The target, an AlpA family phage regulatory protein from Pseudomonadota: MATQIPFHNLPDSALLREKEMIPLLPWSAPTLWRRVKTGSFPQPIRLEGRITCWRWGDVRQWLDAQAQKVAA

The starting antibody Fv: VH: EVQLVQSGAEVKKPGSSVKVSCKASGGIFSYYPLSWVRQAPGQGLEWMGGIFLILGSLNYAQKFQGRVTITADESTSTAYMELSSLRSEDTAVYYCARMPIFFRPDGSWGQGTLVTVSS VL: NFMLTQPHSVSESPGKTVTISCTRSSGKISKKLVYWYQQRPGSAPTTVIYRNKKRPSGVPDRFSGSIDSSSNSASLTISGLKTEDEADYYCQSDEWHFAEYVFGGGTKLTVL

Predicted complex (target, then binder):
């Protein structure tokens, strides 16, 4: 394990907003939201003040599943 | 085309520090994780640490924690790696590398910077 | 963390096929992505396989990659060996694309 400054300790409860998600994905924002709507990408949550974000743990588990499909 | 160009070779005395630069061209600098990887003569590749600006991520391998400092200047698309308290065992070629991520699978490597530590 | 174990060296004759293994010590290799790098003497590494089995532009189709979940390993297979394939080969996998990166110990391929 690399001893970590902030990202190593990014817990599964950490919250990412759309602007942080889009660079990690091959999709534009419309495509991201289409996949949320169809259930092919994790559902976001709403914080107080109506901020829409994703739990890192949900995104991480989704990435694990995508990597497993590519390995098959 | 993404290119990473590193600063030139350095000869250092034990106990000193070295700072290697890595200038990127092509792509958006903050969207790729950038790693520092070293290779001692006749040895394998050893990950030292990396920075991923869009996520605010900065990670160091445990072996180098406390001796290595990685920084970046997004306005010049340049990353830096500074290794302090140099020893002869730190003699190596130091590479910067844009590491692949799941949806950005094309990585690239700098040409390498030889750092020689000798008295 | 985990380790990636490669054979120290392999050799084979021109025109033949060689397979270089890369075994992951903990966690499932199938849940992460594997990359393979070729390093010729005096040069920086270059990618020959990304995302387990894909080839970058310019890499001959005689280079292939695979995953074996049962042995928790990845393999690089080079068919139709040429003397120019003589190089060191490294596998690489991560916990995540941007958290930390782990390289295998490297395999020296000799083409006899």
């Amino acid at each position: 394990m690399a001893t970590q400054i902030p990202f190593h300790n990014l817990p599964d409860s950490a919250l990412l907003r759309e602007k942080e998600m889009i660079p990690l994905l091959p999709w534009s924002a419309p495509t991201l939201w289409r996949r949320v709507k169809t259930g092919s990408f994790p559902q976001p949550i709403r914080l107080e003040g109506r901020i829409t974000c994703w739990r890192w743990g949900d995104v991480r588990q989704w990435l694990d599943a995508q990597a497993q499909k590519v390995a098959a | 085309e993404v290119q990473l160009v590193q600063s030139g070779a350095e000869v250092k005395k034990p106990g000193s520090s070295v700072k290697v630069s890595c200038k990127a061209s092509g792509g958006i600098f903050s969207y790729y994780p950038l790693s520092w990887v070293r290779q001692a003569p006749g040895q394998g590749l050893e990950w030292m640490g990396g920075i991923f600006l869009i996520l605010g991520s900065l990670n160091y391998a445990q072996k180098f924690q406390g001796r290595v400092t990685i920084t970046a200047d997004e306005s010049t698309s340049t990353a830096y790696m500074e290794l302090s308290s140099l020893r002869s065992e730190d003699t190596a070629v130091y590479y910067c590398a844009r590491m692949p991520i799941f949806f950005r699978p094309d990585g690239s490597w700098g040409q390498g910077t030889l750092v020689t530590v000798s008295s | 963390n985990f380790m990636l174990t490669q054979p120290h060296s392999v050799s084979e004759s021109p025109g033949k096929t060689v397979t270089i293994s890369c075994t992951r010590s903990s966690g499932k290799i199938s849940k992460k992505l594997v990359y393979w790098y070729q390093q010729r003497p005096g040069s920086a590494p270059t990618t020959v396989i990304y995302r387990n089995k894909k080839r970058p532009s310019g890499v001959p189709d005689r280079f292939s990659g695979s995953i074996d979940s049962s042995s928790n390993s990845a393999s690089l297979t080079i068919s139709g060996l040429k003397t120019e394939d003589e190089a060191d080969y490294y596998c690489q996998s991560d916990e995540w694309h941007f958290a930390e990166y782990v390289f295998g110990g490297g395999t020296k391929l000799t083409v006899l």

The site combines the target's helical residues E20, P23 and L24, the adjoining loop at L25 and P26, and helical positions from W56 to A71, including W62, L63, Q66 and V70. Loop residues between Q4 and L10, and the terminal A72, also belong to it. Binder residues carry VH or VL, and unprefixed residues are the target's. Numbering is sequential along each chain rather than by an antibody scheme.

All structures and effects on binding are a model's predictions, presumably reasonable guesses but never measured. The starting design is the first lead, and its placement on the target is uncertain.

## Trial 1: VH F52Q

When VH F52Q is applied in CDR-H2, binding is predicted to weaken. An aromatic ring gives way to a polar amide, but neither version docks reliably, so no contact explains the loss.

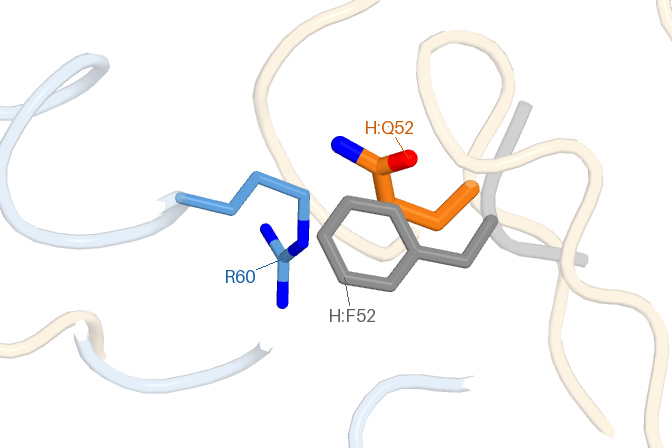
VH F52Q near target R60, with the old binder laid onto the new pose, the old side chain gray, the new one orange and the target blue. The close-ups each come from a single predicted structure, whose polar contacts are dashed; the text goes by what most predictions agree on, which may be fewer bonds.

## Trial 2: VH F103H

Think of VH F103H, in CDR-H3, as a predicted downgrade to binding. Histidine keeps a ring but is smaller and more polar. The pose stays unresolved, so a need for hydrophobic bulk is only an inference.

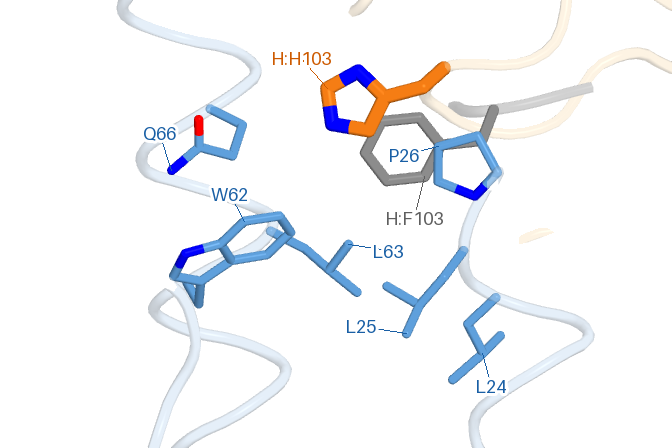
VH F103H with target L25, P26, W62 and L63.

## Trial 3: VH L55K

The VH L55K variant is modelled to bind less tightly than the current lead. A positive charge replaces a hydrophobic side chain in CDR-H2, again with no dependable contacts to interpret.

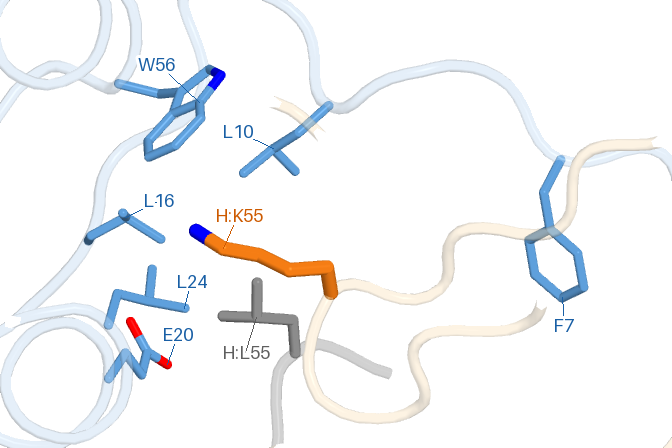
VH L55K with target F7, E20, L24 and W56.

## Trial 4: VH N59L and VL K53M

Provided VH N59L and VL K53M are present, the binder's hold is expected to loosen. They make CDR-H2 and CDR-L2 less polar without settling the pose, and their effects cannot be separated. The starting design remains the lead.

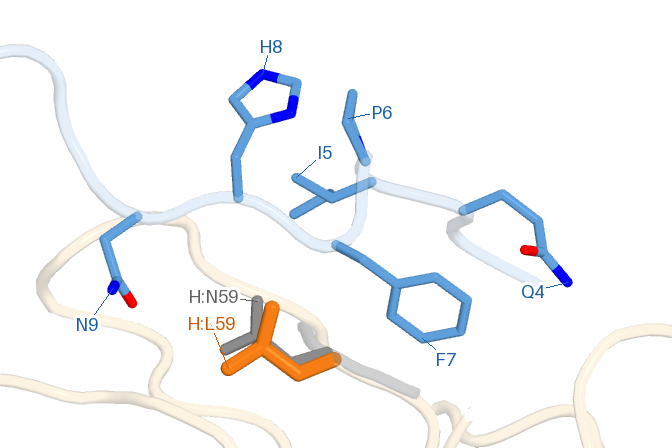
VH N59L beside target residues Q4 to N9.

## Trial 5: VH Y31H

When VH Y31H is applied in CDR-H1, predicted binding strengthens greatly. The Fv now adopts a defined pose, with VH H31 resting against P23. The smaller ring may fit this proline where tyrosine does not, though that contact hardly explains so large a gain. The substitution is carried forward.

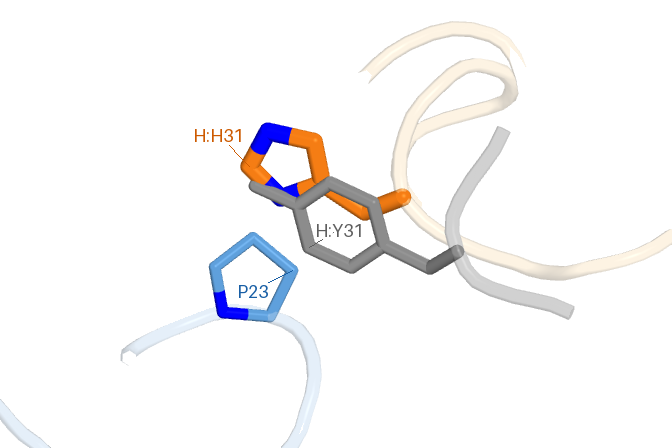
VH Y31H beside target P23.

## Trial 6: VH L55I

Think of VH L55I as a computed step down in binding. Leucine lies against F7 and E20, whereas isoleucine meets L10 and L24 in a shifted pose. VH F102 moves from L24 and W56 to Q66 and A67, and VH F103 trades Q66 for L25. Since the two side chains are isomers, shape seems to matter beyond hydrophobicity. Leucine stays.

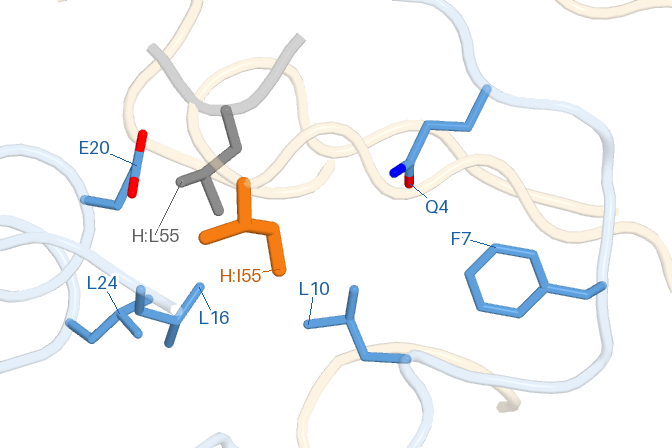
VH L55I with target F7, L10, E20 and L24.

## Trial 7: VH F102L

The VH F102L variant is predicted to bind more tightly than the current lead. In CDR-H3, phenylalanine contacts L24, W56 and L63; leucine keeps L63 and reaches Q66 and A67 as the pose shifts. VH F103 gains L25 and W62, and VH I54 gains E20, while VH I101 leaves L24 and VH R104 loses its packing and backbone hydrogen bond with P23. The smaller side chain may let the neighboring ring seat better. This variant becomes the lead.

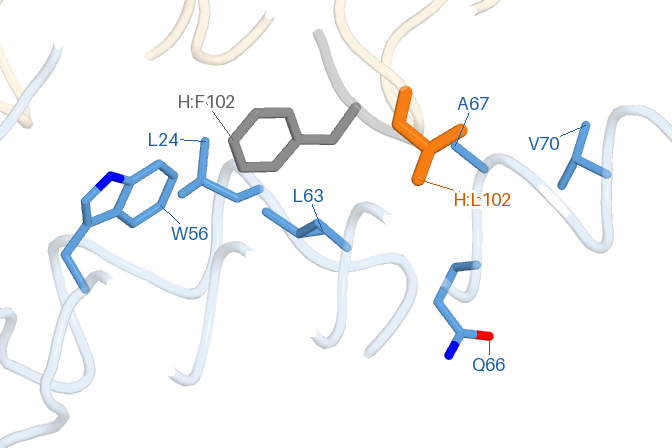
VH F102L with target L24, W56, L63, Q66 and A67.

## Trial 8: VH R104H and VL E100L

With VH R104H and VL E100L present, the modelled hold tightens. The CDR-H3 arginine hydrogen-bonds to the L25 backbone; histidine keeps that bond and also reaches the P23 backbone. VH I101 regains L24, and VH L102 adds V70. VL position 100, in CDR-L3, makes no consistent contact either way. The contacts point toward histidine, but this trial does not isolate it. Both substitutions are kept.

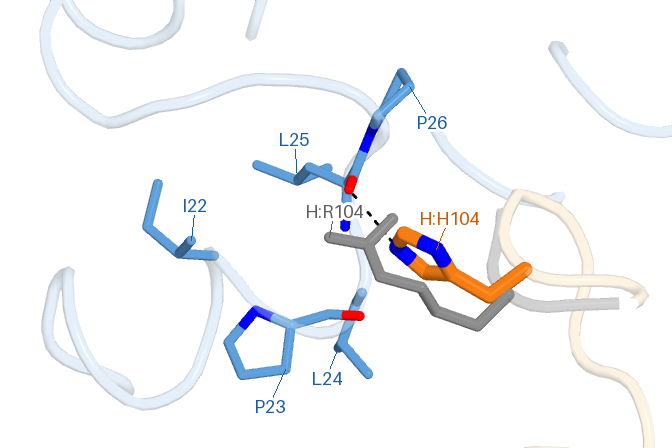
VH R104H with target P23, L24 and L25.

## Trial 9: VH L55T

When VH L55T is applied, binding is expected to weaken sharply. In the current lead, leucine nestles against L24 and W56. Threonine only grazes L10 and W56, and VL L33 loses V70. A short, polar side chain probably leaves this hydrophobic patch underfilled.

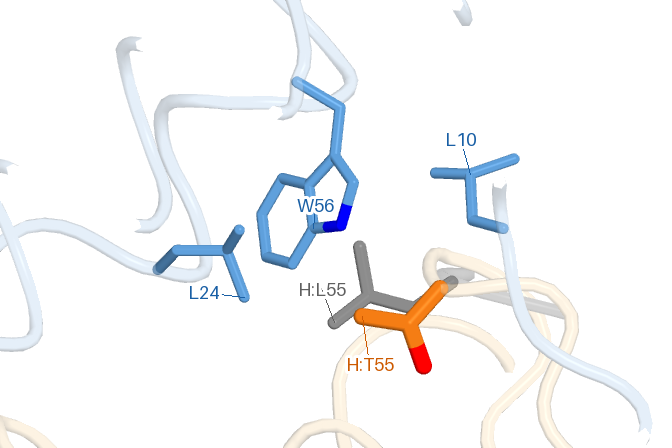
VH L55T with target L10, L24 and W56.

## Trial 10: VH H104L

Think of VH H104L as a large predicted downgrade. Leucine's side chain cannot reproduce histidine's hydrogen bonds to the P23 and L25 backbone, and it merely brushes P23. VL L33 also leaves V70. Although these target residues are nonpolar, their backbone appears to want a polar partner.

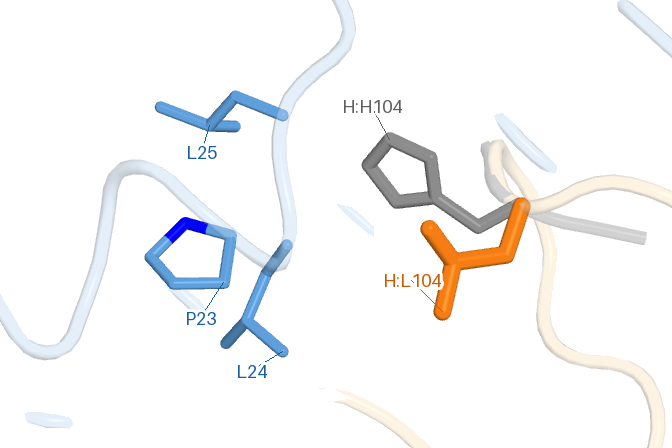
VH H104L with target P23, L24 and L25.

## Trial 11: VL W96L and VL H97L

The variant with VL W96L and VL H97L is computed to bind less tightly than the current lead. In CDR-L3, VL W96 bridges L24 and L63, and VL H97 leans on W56 and R60. Afterward, VL L96 only skims N9 and VL L97 meets L63. VL F98 picks up L24 and W56, while VH L102 loses L63. The rearranged contacts apparently fail to make up for the rings, though neither substitution can be blamed alone.

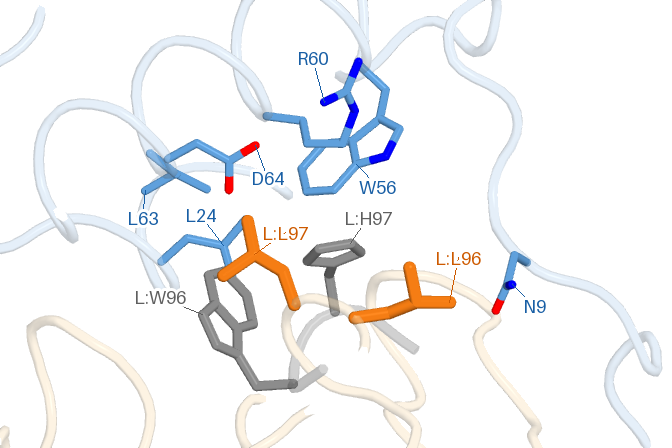
VL W96L and VL H97L with target N9, L24, W56, R60 and L63.

## Trial 12: VL R51L

Provided VL R51L is present in CDR-L2, the hold is predicted to loosen. Both arginine and leucine contact V70, while VH L102 loses L63. Arginine's length or charge may help, but the local contacts do not explain the result.

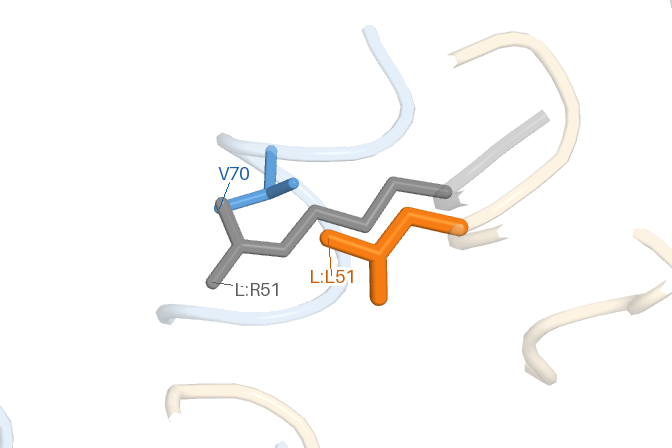
VL R51L beside target V70.

## Trial 13: VH F52N and VL W96F

When VH F52N and VL W96F are applied, modelled binding weakens greatly. In the current lead, both rings press on L24, and the tryptophan also reaches L63. The variant has no reliable placement at all. Reduced aromatic cover of L24 is a plausible cause, consistent with VH F52Q, but each substitution's share is unknown.

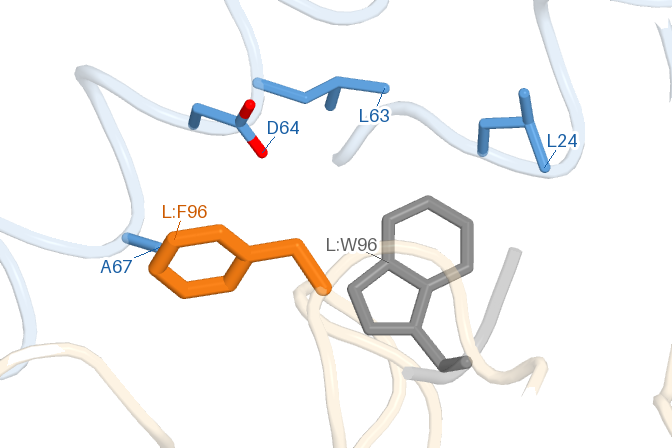
VL W96F with target L24 and L63, the variant laid onto the earlier design's pose.

## Trial 14: VH H31L

Think of VH H31L as a major downgrade to predicted binding. Leucine still contacts P23, but VH L55 loses L24 and VL L33 loses V70. Simply covering the proline seems insufficient. Histidine outperforms both tyrosine and leucine, which suggests that its compact polar ring matters, though the contacts do not show why.

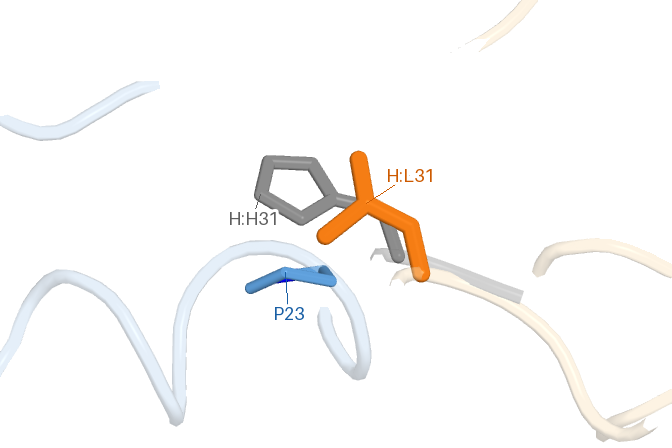
VH H31L beside target P23.

## Trial 15: VL K31G

The VL K31G variant is expected to bind about as tightly as the current lead. The CDR-L1 lysine only grazes Q68, and glycine has similarly faint contact with A67, Q68 and A71. This position looks peripheral. VL L33 loses V70 here too, so that loss alone is unlikely to explain the large drops in earlier trials. The lead keeps lysine.

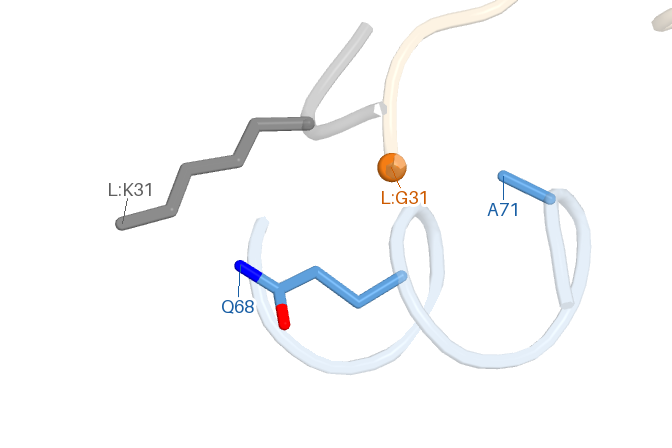
VL K31G with target Q68 and A71.

## Trial 16: VH L55Y

With VH L55Y present, the computed hold loosens markedly. Tyrosine keeps L24, lies against E20 and hydrogen-bonds to its backbone, but gives up W56. VH S57 gains F7 and VH N59 hydrogen-bonds to H8, while VH F52 and VH I101 both lose L24. The larger ring probably disturbs packing around L24 at a cost the new bonds do not repay.

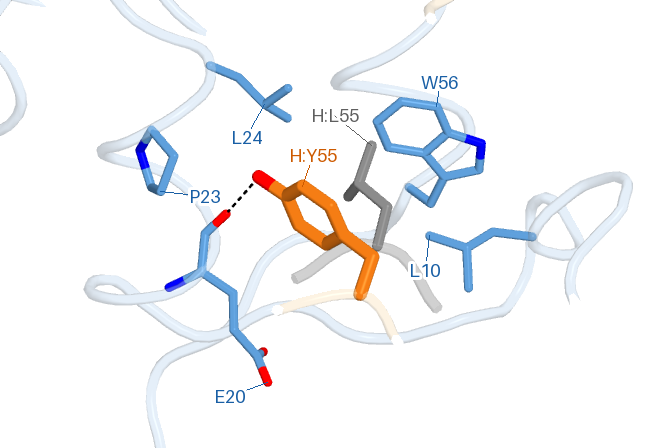
VH L55Y with target E20, L24 and W56.

## Trial 17: VH I101G and VH H104R

When VH I101G and VH H104R are applied, binding is predicted to fall steeply. Isoleucine's contact with L24 and histidine's backbone bonds disappear, and neither replacement engages the target consistently. The pose shifts: VH L102 loses L63 and V70, and VH F103 loses Q66. VL L33 gains A67, and VL H97 gains L63 and a hydrogen bond to D64, apparently too little to compensate. Glycine may also make CDR-H3 more flexible, but its effect is not isolated.

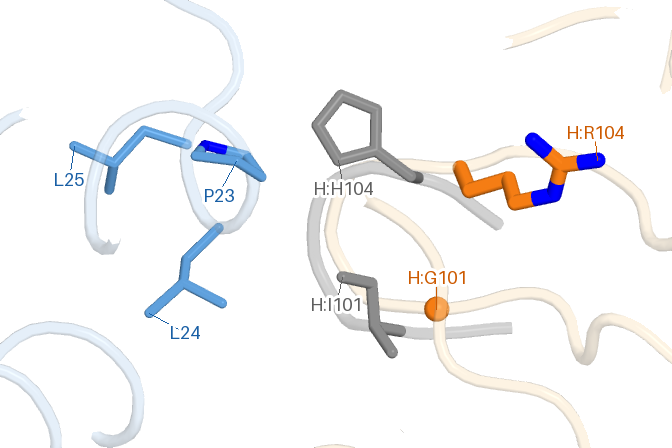
VH I101G and VH H104R with target P23, L24 and L25.

## Trial 18: VH F103L

Think of VH F103L as a downgrade to modelled binding. Phenylalanine spans L25, P26, W62, L63 and Q66, whereas leucine no longer reaches W62 or Q66. VH L102 loses Q66 and V70, and VL L33 loses A71, although VH H104 gains L24 and VL K53 and VL K54 make new contacts with A72. Together with VH F103H, this suggests a need for a large, nonpolar ring.

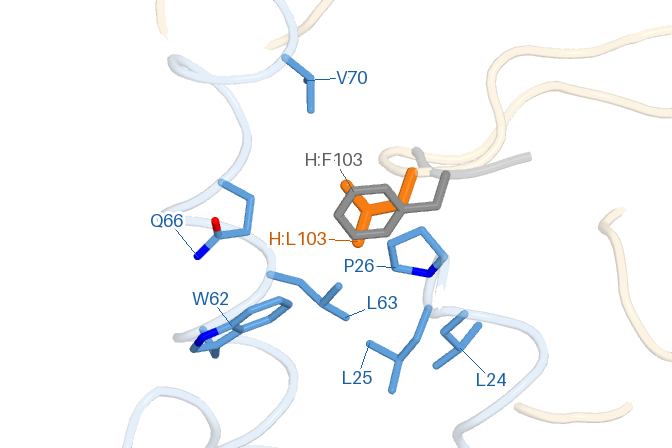
VH F103L with target L25, P26, W62, L63 and Q66.

## The final design

The best design comes from trial 8 and carries VH Y31H, VH F102L, VH R104H and VL E100L. It is predicted to bind far better than the start, with moderate confidence in its modelled interface.

Its sequence: VH: EVQLVQSGAEVKKPGSSVKVSCKASGGIFSHYPLSWVRQAPGQGLEWMGGIFLILGSLNYAQKFQGRVTITADESTSTAYMELSSLRSEDTAVYYCARMPILFHPDGSWGQGTLVTVSS VL: NFMLTQPHSVSESPGKTVTISCTRSSGKISKKLVYWYQQRPGSAPTTVIYRNKKRPSGVPDRFSGSIDSSSNSASLTISGLKTEDEADYYCQSDEWHFALYVFGGGTKLTVL

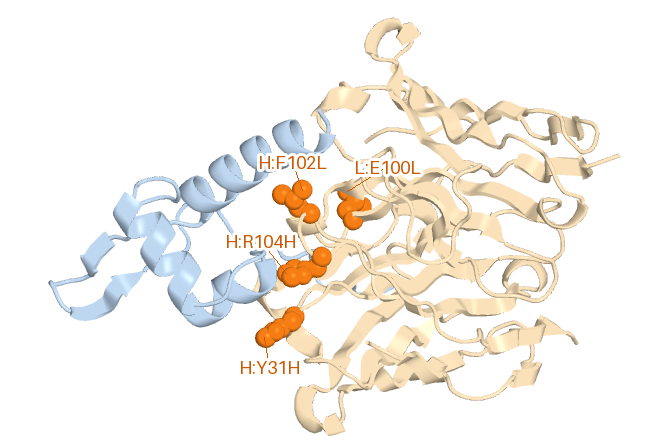
The whole final complex, with the target pale blue, the binder pale orange and the side chains that differ from the start as orange spheres.

## What the target wants

The predictions favor closely fitted hydrophobic cover of L24, W56 and L63. VH F52, VH L55, VH I101 and VL W96 surround L24, with VL H97 against W56 and R60, although the evidence for VH I101, VL W96 and VL H97 comes only from paired substitutions. At VH 55, leucine does better than the charged, beta-branched and aromatic alternatives tried.

In CDR-H3, they favor leucine over phenylalanine at VH 102, along the helix from L63 to V70, but phenylalanine at VH 103, between P26 and W62. Histidine is preferred at VH 104, where it bonds to the P23 and L25 backbone, and at VH 31, against P23. Near V70, arginine beats leucine at VL 51, while the peripheral VL 31 tolerates glycine.

The predictions argue against shrinking the aromatic side chains at VH 52, VH 103 and VL 96, replacing either of these VH histidines with leucine, or gaining hydrogen bonds at the expense of packing around L24.